# Side-chain substitutions in a minibinder against a Coniochaeta protein

The binder covers a patch of the hypersensitive response-inducing protein from Coniochaeta where strands meet loops. The strands present leucine and tyrosine side chains, an adjoining loop offers a histidine and a pair of serines, and another loop adds an isoleucine and a proline.

Target sequence: MKSFALAALTILSAASAAPLETRQTSTEFDVTGFNAGCVPHSSLCYFNLNAAVSPSKSVVCSASALSYEVIPDLAPTACNDSSVSFSFTHVEGGADLEINWGYDAGRNLTGTHFIADSEIVWTNTQIPTGTVQAYDGPADFVIGDLQAIAVL

The binder is a helical miniprotein of 70 residues.

Starting design: GLSEEEFDREQRKFLRFEEKFFLENGGKFTRALYRELMRRAEEKLPEFMEYRKKFLPSPKETEDKFFPRQ

Predicted structure:
């Protein structure tokens, strides 16, 4: 058990630094293909990503939302495996993409990735005009510093 | 093409139609439901949908945003 935020996970006093370790479910989520935006001249916006929540578990997460031109908040939405869900919440200076994995009964791991305002751009893909928001940051990223949460 | 006023009027009709269809189907589309929405829009708003084809991603490109490869 380490004495950090995941202190219940390991005690390391006896050996060289144990890898993080077959005794943990995961230390990070690997996101690939993150994409979000709104359809020009439409009330529909989209969110898509793939997440490897552990070395042996990957999911596809997708959602549609009603919003005109502006990427909206997305309430927690189940991925193609119901043990994994994701949300998108505007915060000061940008937005938080959160992924939650219920890896065991009553036990969740949650990771949050901050998306800066500069990574959400207004696109003008039509003439005369059809300016909508879209994500223009890295499609792939790693979410570390996962938080273990007991679910009531 | 459509005048600016005509385009705005037709777009509002399309947005109301999209919203209604989306909510009636549980707030999430399947690929089949999205294709049905587009088919019905072609029937109800043919001039708007023709104008839209000139300026928007194709239905396939839009569909792929909502329904990534399986």
């Amino acid at each position: 058990m380490k004495s950090f935020a995941l202190a219940a996970l390991t005690i390391l006093s006896a050996a060289s630094a144990a890898p993080l370790e077959t005794r943990q479910t995961s230390t990070e989520f690997d996101v690939t293909g993150f994409n979000a935006g709104c359809v020009p001249h439409s009330s529909l916006c989209y969110f898509n990503l793939n997440a490897a929540v552990s070395p042996s578990k990957s999911v596809v997460c997708s959602a549609s939302a009603l919003s005109y031109e502006v990427i909206p908040d997305l309430a927690p939405t189940a991925c193609n495996d119901s043990s994994v869900s994701f949300s998108f919440t505007h915060v000061e200076g940008g937005a938080d993409l959160e992924i939650n994995w219920g890896y065991d009964a009553g036990r969740n791991l949650t990771g949050t990735h901050f998306i800066a305002d500069s990574e959400i751009v207004w696109t003008n893909t039509q003439i005369p005009t059809g300016t909508v928001q879209a994500y223009d940051g890295p499609a792939d990223f790693v979410i570390g510093d996962l938080q273990a949460i007991a679910v009531l | 093409g459509l005048s600016e006023e005509e385009f705005d009027r037709e777009q509002r009709k399309f947005l109301r139609f999209e919203e209604k269809f989306f909510l009636e189907n549980g707030g999430k589309f399947t690929r089949a439901l999205y294709r049905e929405l587009m088919r019905r829009a072609e029937e109800k708003l043919p001039e708007f949908m023709e104008y839209r084809k000139k300026f928007l991603p194709s239905p396939k490109e839009t569909e792929d945003k909502f329904f990534p490869r399986q």

All structures and changes in binding described here come from computation, not from measurement. Each variant is made from the best design so far and compared with it.

## F14T

Phe14, in the binder's first helix, only grazes the target's His41. With threonine in its place, the design is predicted to bind worse. The variant cannot be placed reliably on the target. Since the ring makes so little contact, its role may be to support the binder's own structure.

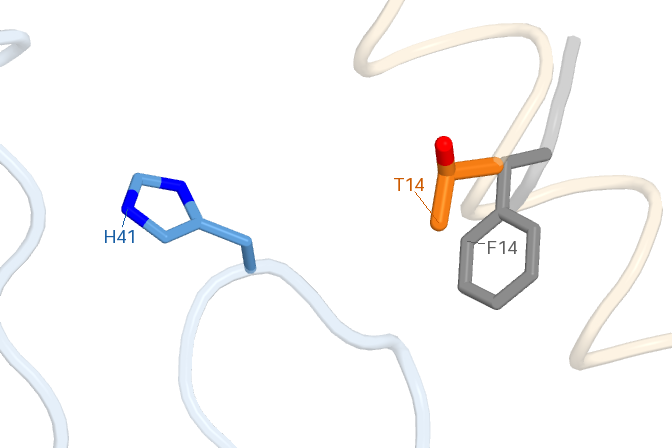
F14T beside the target's His41, with the old side chain in gray, the new one in orange and the target in blue. Only one of the repeated predictions is pictured each time, with dashes for its possible hydrogen bonds; the text counts only contacts that most of the models share.

## F66M

In the binder's fourth helix, Phe66 rests against the target's Val39, Leu44, Tyr46 and Ser64. Methionine here is predicted to stabilize the complex greatly, and the substitution is carried forward.

Met66 keeps the contacts with Val39, Leu44 and Tyr46, leaves Ser64, and forms a backbone hydrogen bond to the target's Asn48. Elsewhere, the binder's Gln11 trades its hydrogen bonds to the target's His41 and Tyr68 side chains for a bond to the His41 backbone. A flexible nonpolar chain probably fits this patch more easily than a rigid ring, letting the backbone settle against the strand.

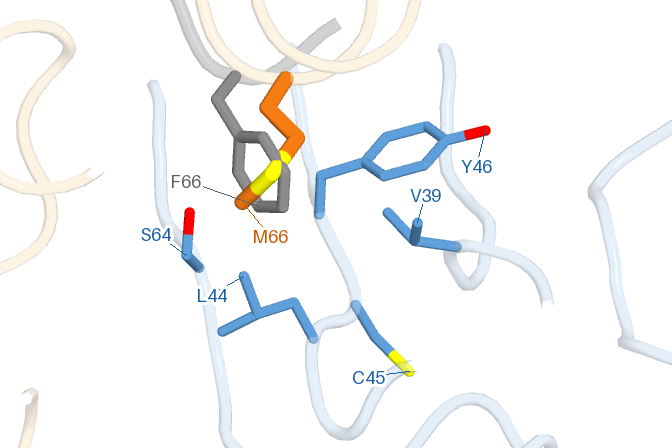
F66M among the target's Val39, Leu44, Tyr46 and Ser64.

## Q11T

Gln11, in the binder's first helix, lies against the target's His41 and hydrogen-bonds to its backbone. Threonine leaves predicted binding essentially unchanged and is not retained. The shorter side chain still touches His41 but lacks the hydrogen bond, which suggests that this bond contributes little.

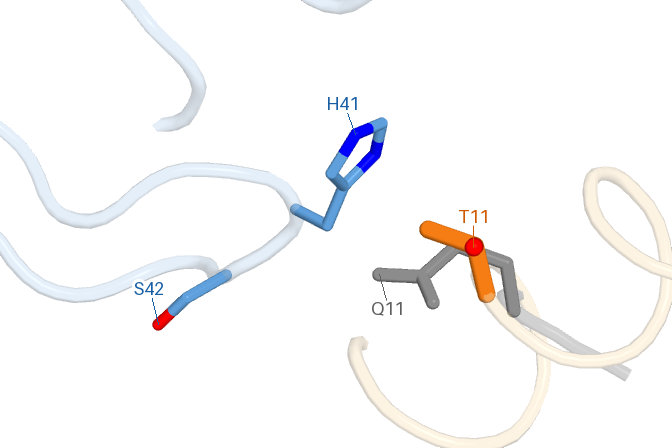
Q11T next to His41 and Ser42 of the target.

## E18W

Glu18 of the binder's first helix hydrogen-bonds to the target's Ser42 and Ser43, including the Ser43 backbone, and touches Leu44. The tryptophan variant is predicted to bind far worse. No dependable model of its complex emerges. A carboxylate can accept hydrogen bonds from hydroxyls and a backbone amide together, an arrangement that a bulky indole is unlikely to replace.

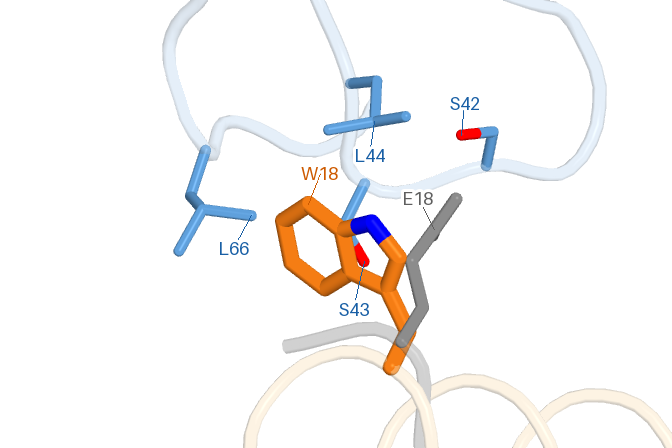
E18W laid onto the earlier design's pose, with the target's Ser42, Ser43, Leu44 and Leu66.

## E19F

The next binder residue, Glu19, touches the target's Ser43 and hydrogen-bonds to it. Substituting phenylalanine is predicted to destabilize the complex. The ring lies against the target's Leu66 instead, while the binder's Leu23 and Phe29 lose contact with that leucine. An aromatic group seems to offer too little here to repay the loss of a flexible, charged side chain.

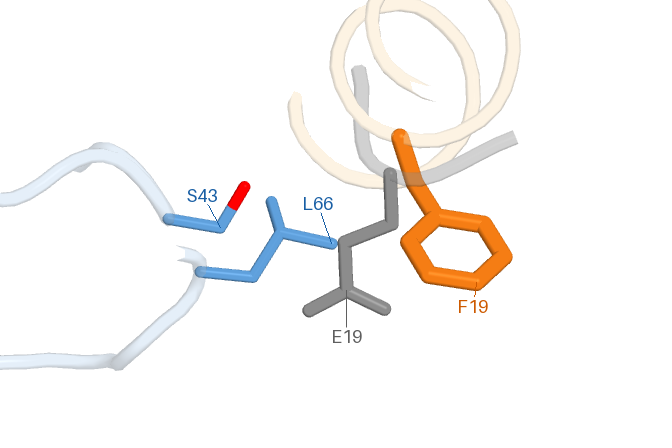
E19F with the target's Ser43 and Leu66.

## M66R

The binder's Met66 sits on the patch formed by the target's Val39, Leu44 and Tyr46. Arginine at this position is predicted to destabilize the complex severely. Its contacts cannot be assigned with confidence. Arginine is long and flexible like methionine, so the likely problem is the cost of burying a charge against a largely nonpolar surface.

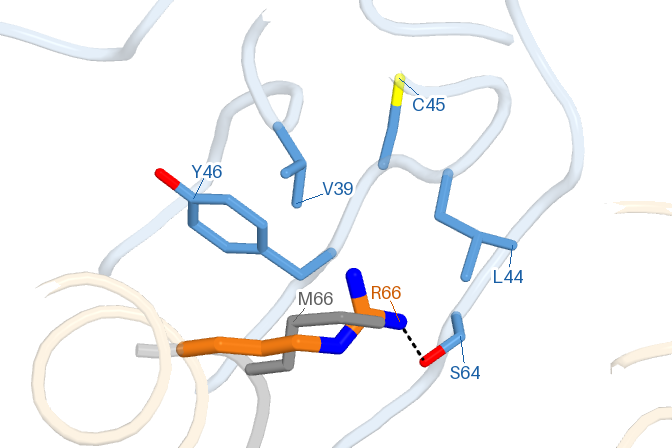
M66R near Val39, Leu44, Tyr46 and Ser64 of the target.

## F55I

From the binder's third helix, Phe55 meets the target's Ile127 and Pro128. The isoleucine variant is predicted to bind about equally well, and phenylalanine stays. Ile55 makes only glancing contact with the target's His41, Ile127 and Thr129, so close packing at this position appears dispensable.

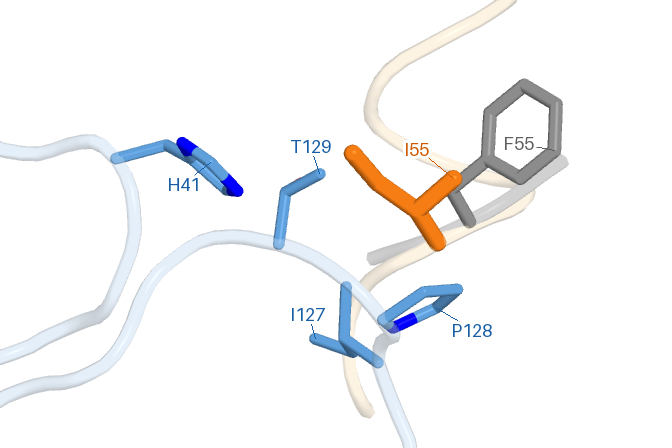
F55I with the target's His41, Ile127, Pro128 and Thr129.

## K65M

Lys65, in the binder's fourth helix, leans on the target's Tyr46. Exchanging it for methionine makes no appreciable difference to predicted binding, so lysine is kept. Met65 still touches Tyr46 and also reaches the target's Pro40. Either side chain can probably supply the nonpolar stretch that meets the tyrosine, with little depending on the charge.

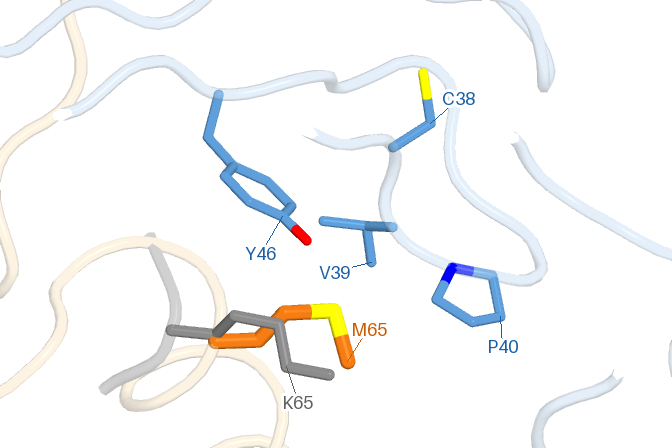
K65M beside the target's Val39, Pro40 and Tyr46.

## L56F

Leu56, in the loop after the binder's third helix, contacts the target's His41. With phenylalanine there, the design is predicted to bind much worse. The ring touches both His41 and the target's Pro128, but the binder's Phe7 loses its own contact with His41. Crowding around the histidine is a plausible cause, though the contacts alone do not account for so large an effect.

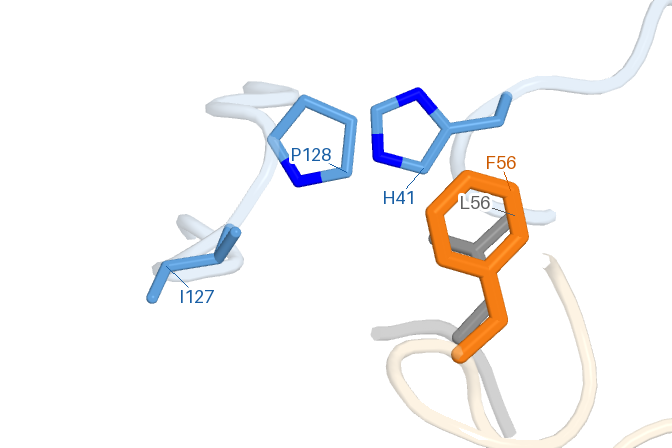
L56F with His41, Ile127 and Pro128 of the target.

## F22M

Phe22, in the binder's first helix, presses against the target's Leu44. A change to methionine is predicted to destabilize the complex. Met22 lies over the target's Ser64, Ala65 and Leu66 instead of Leu44, and the binder's Phe29 loses contact with Ala65 and Leu66. The broad ring probably covers this part of the strands better than a narrow chain does.

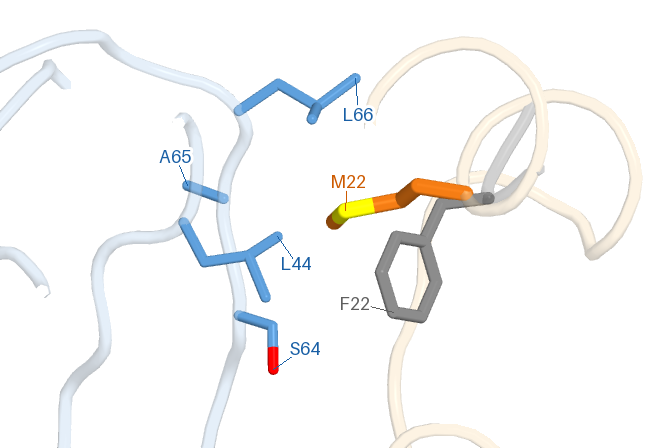
F22M over the target's Leu44, Ser64, Ala65 and Leu66.

## L15A

Leu15 of the binder's first helix nestles against the target's Ser42, Ser43 and Tyr68. Trimmed to alanine, it gives a variant that is predicted to bind worse. Ala15 still touches Tyr68 and gains a backbone hydrogen bond to Ser43, but the packing against the serines disappears. The binder's Glu18 and Met66 also lose contact with the target's Leu44 and Val39, respectively, so leucine's bulk may help seat the wider interface.

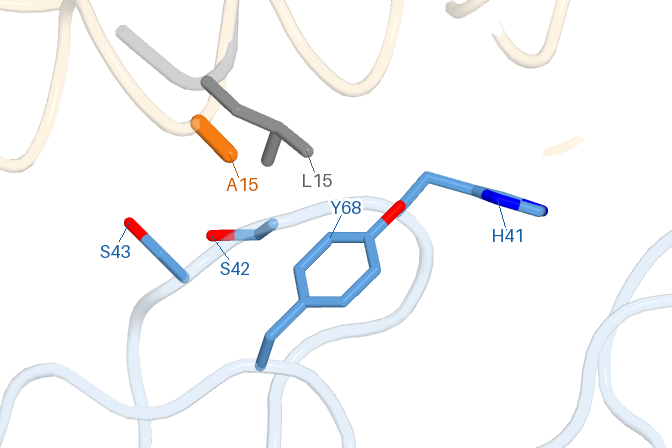
L15A among the target's His41, Ser42, Ser43 and Tyr68.

## E18N

This substitution puts asparagine in place of the binder's Glu18, the hydrogen-bonding partner of the target's Ser42 and Ser43. It is predicted to destabilize the complex greatly. As with tryptophan, the bound arrangement is uncertain. Asparagine is polar but shorter and uncharged, which suggests that the site needs glutamate's reach, its charge, or both.

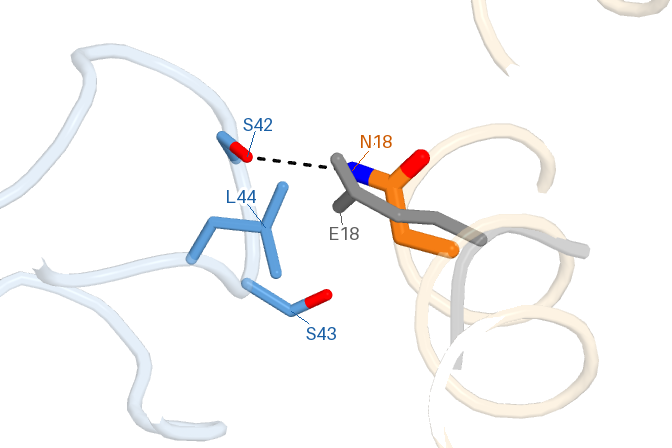
E18N facing Ser42, Ser43 and Leu44 of the target.

## F55Y

Tyrosine adds a hydroxyl to the binder's Phe55, whose ring contacts the target's Ile127 and Pro128. Predicted binding stays about level, and the substitution is set aside. Tyr55 keeps the Ile127 contact while the binder's Tyr51 takes up Pro128, consistent with a loop that accepts several arrangements.

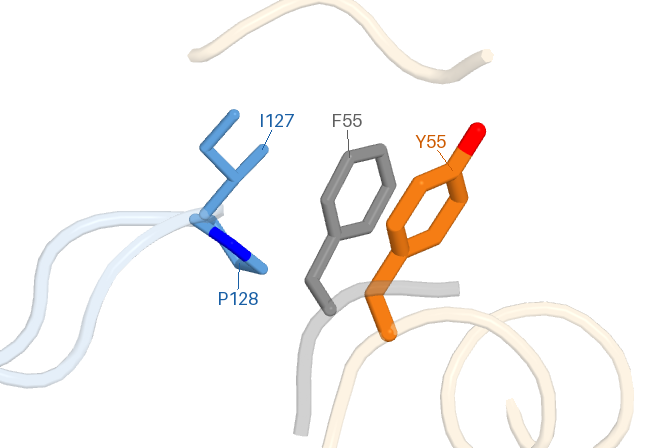
F55Y beside the target's Ile127 and Pro128.

## Q11E

The binder's Gln11, which touches the target's His41 and bonds to its backbone, becomes glutamate. This variant is predicted to bind better and becomes the best design so far, carrying both F66M and Q11E.

Glu11 stays against His41 but now hydrogen-bonds to its side chain. Glutamate is nearly the same shape as glutamine, and neutral threonine makes little difference, so charge is the likely source of the gain. A carboxylate is a good partner for histidine, especially if the ring is protonated.

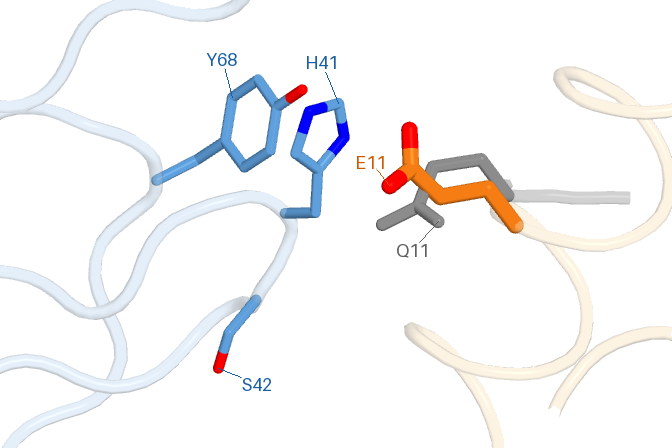
Q11E with the target's His41, Ser42 and Tyr68.

## F55N

Small, polar asparagine replaces the binder's Phe55, which still rests on the target's Ile127 and Pro128. The complex is predicted to be about as stable as before, and Phe55 remains. Asn55 only skims those residues, while the binder's Leu56 picks up Pro128. Such compensation by neighbours may be part of why the position is so tolerant.

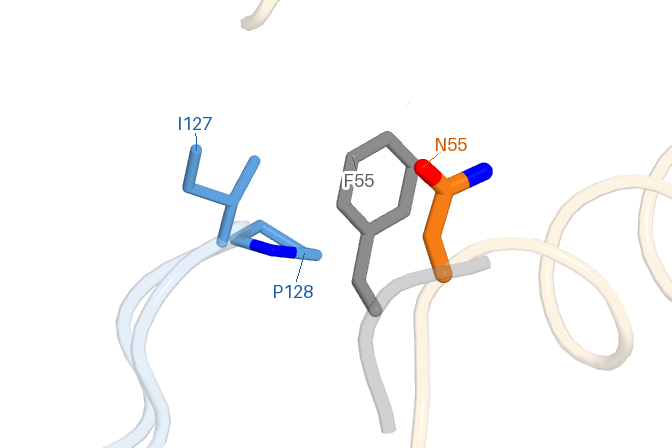
F55N near Ile127 and Pro128 of the target.

## E19Y

In the best design so far, the binder's Glu19 lies against the target's Leu66. The variant with tyrosine is predicted to bind worse. Tyr19 touches the same leucine, so the contacts do not explain the loss. Taken with E19F, the result suggests that this position suits glutamate better than an aromatic ring, even without a hydrogen bond to the target's Ser43.

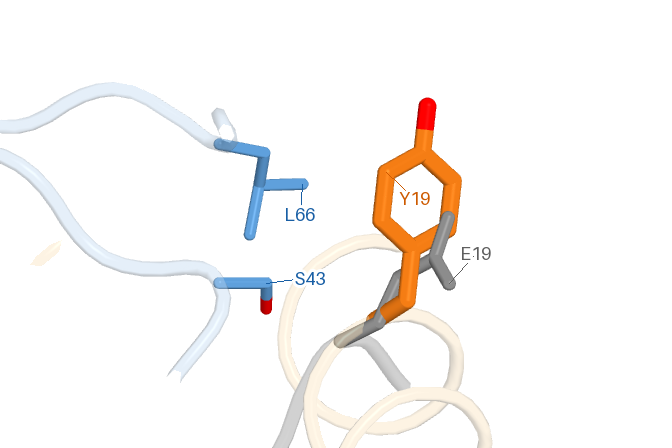
E19Y alongside the target's Ser43 and Leu66.

## F29M

Phe29, in a binder loop, contacts the target's Leu44. Methionine is predicted to stabilize the complex, and the substitution is kept. Met29 only brushes the target's Leu44 and Ser64, so added contact does not explain the gain. A slimmer, more flexible side chain may leave its neighbours more room to settle.

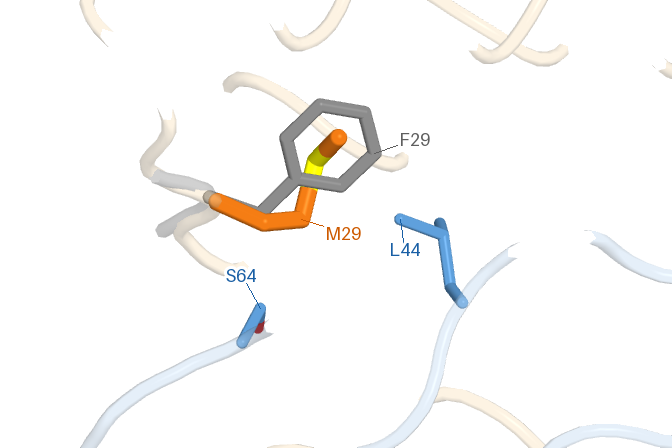
F29M with Leu44 and Ser64 of the target.

## F66M, Q11E and F29M together

The best design overall combines these three substitutions. It is predicted to bind far better than the starting design, and its interface is modelled with confidence.

Final design: GLSEEEFDREERKFLRFEEKFFLENGGKMTRALYRELMRRAEEKLPEFMEYRKKFLPSPKETEDKMFPRQ

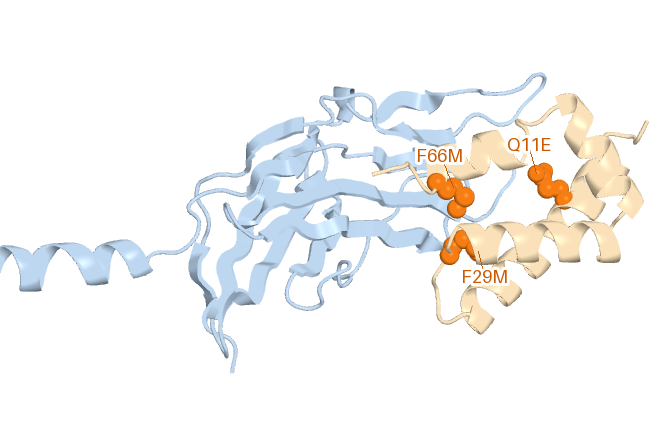
The final complex, with the target in pale blue, the binder in pale orange and the side chains from Q11E, F29M and F66M as orange spheres.

## What this target wants from a binder

At the target's loop from His41 to Ser43, the predictions favor acidic hydrogen-bond acceptors on the binder: Glu11 for the histidine and, above all, Glu18 for the serines. Leucines at binder positions 15 and 56 complete the fit. Size appears to matter there, since alanine at 15 weakens predicted binding and phenylalanine at 56 weakens it greatly.

Around the target's Leu44, the predictions favor nonpolar side chains of particular shapes. Methionine is preferred to phenylalanine at binder position 66, against the target's Val39, Leu44 and Tyr46, and also at the lightly engaged position 29. At position 22 the preference is reversed.

Binder position 55 tolerates aromatic, aliphatic and polar residues, and position 65 accepts lysine or methionine. The predictions argue against arginine at 66, tryptophan or asparagine at 18, and aromatic rings at 19. They also disfavor threonine in place of Phe14, a reminder that a residue with little target contact is not necessarily free to change.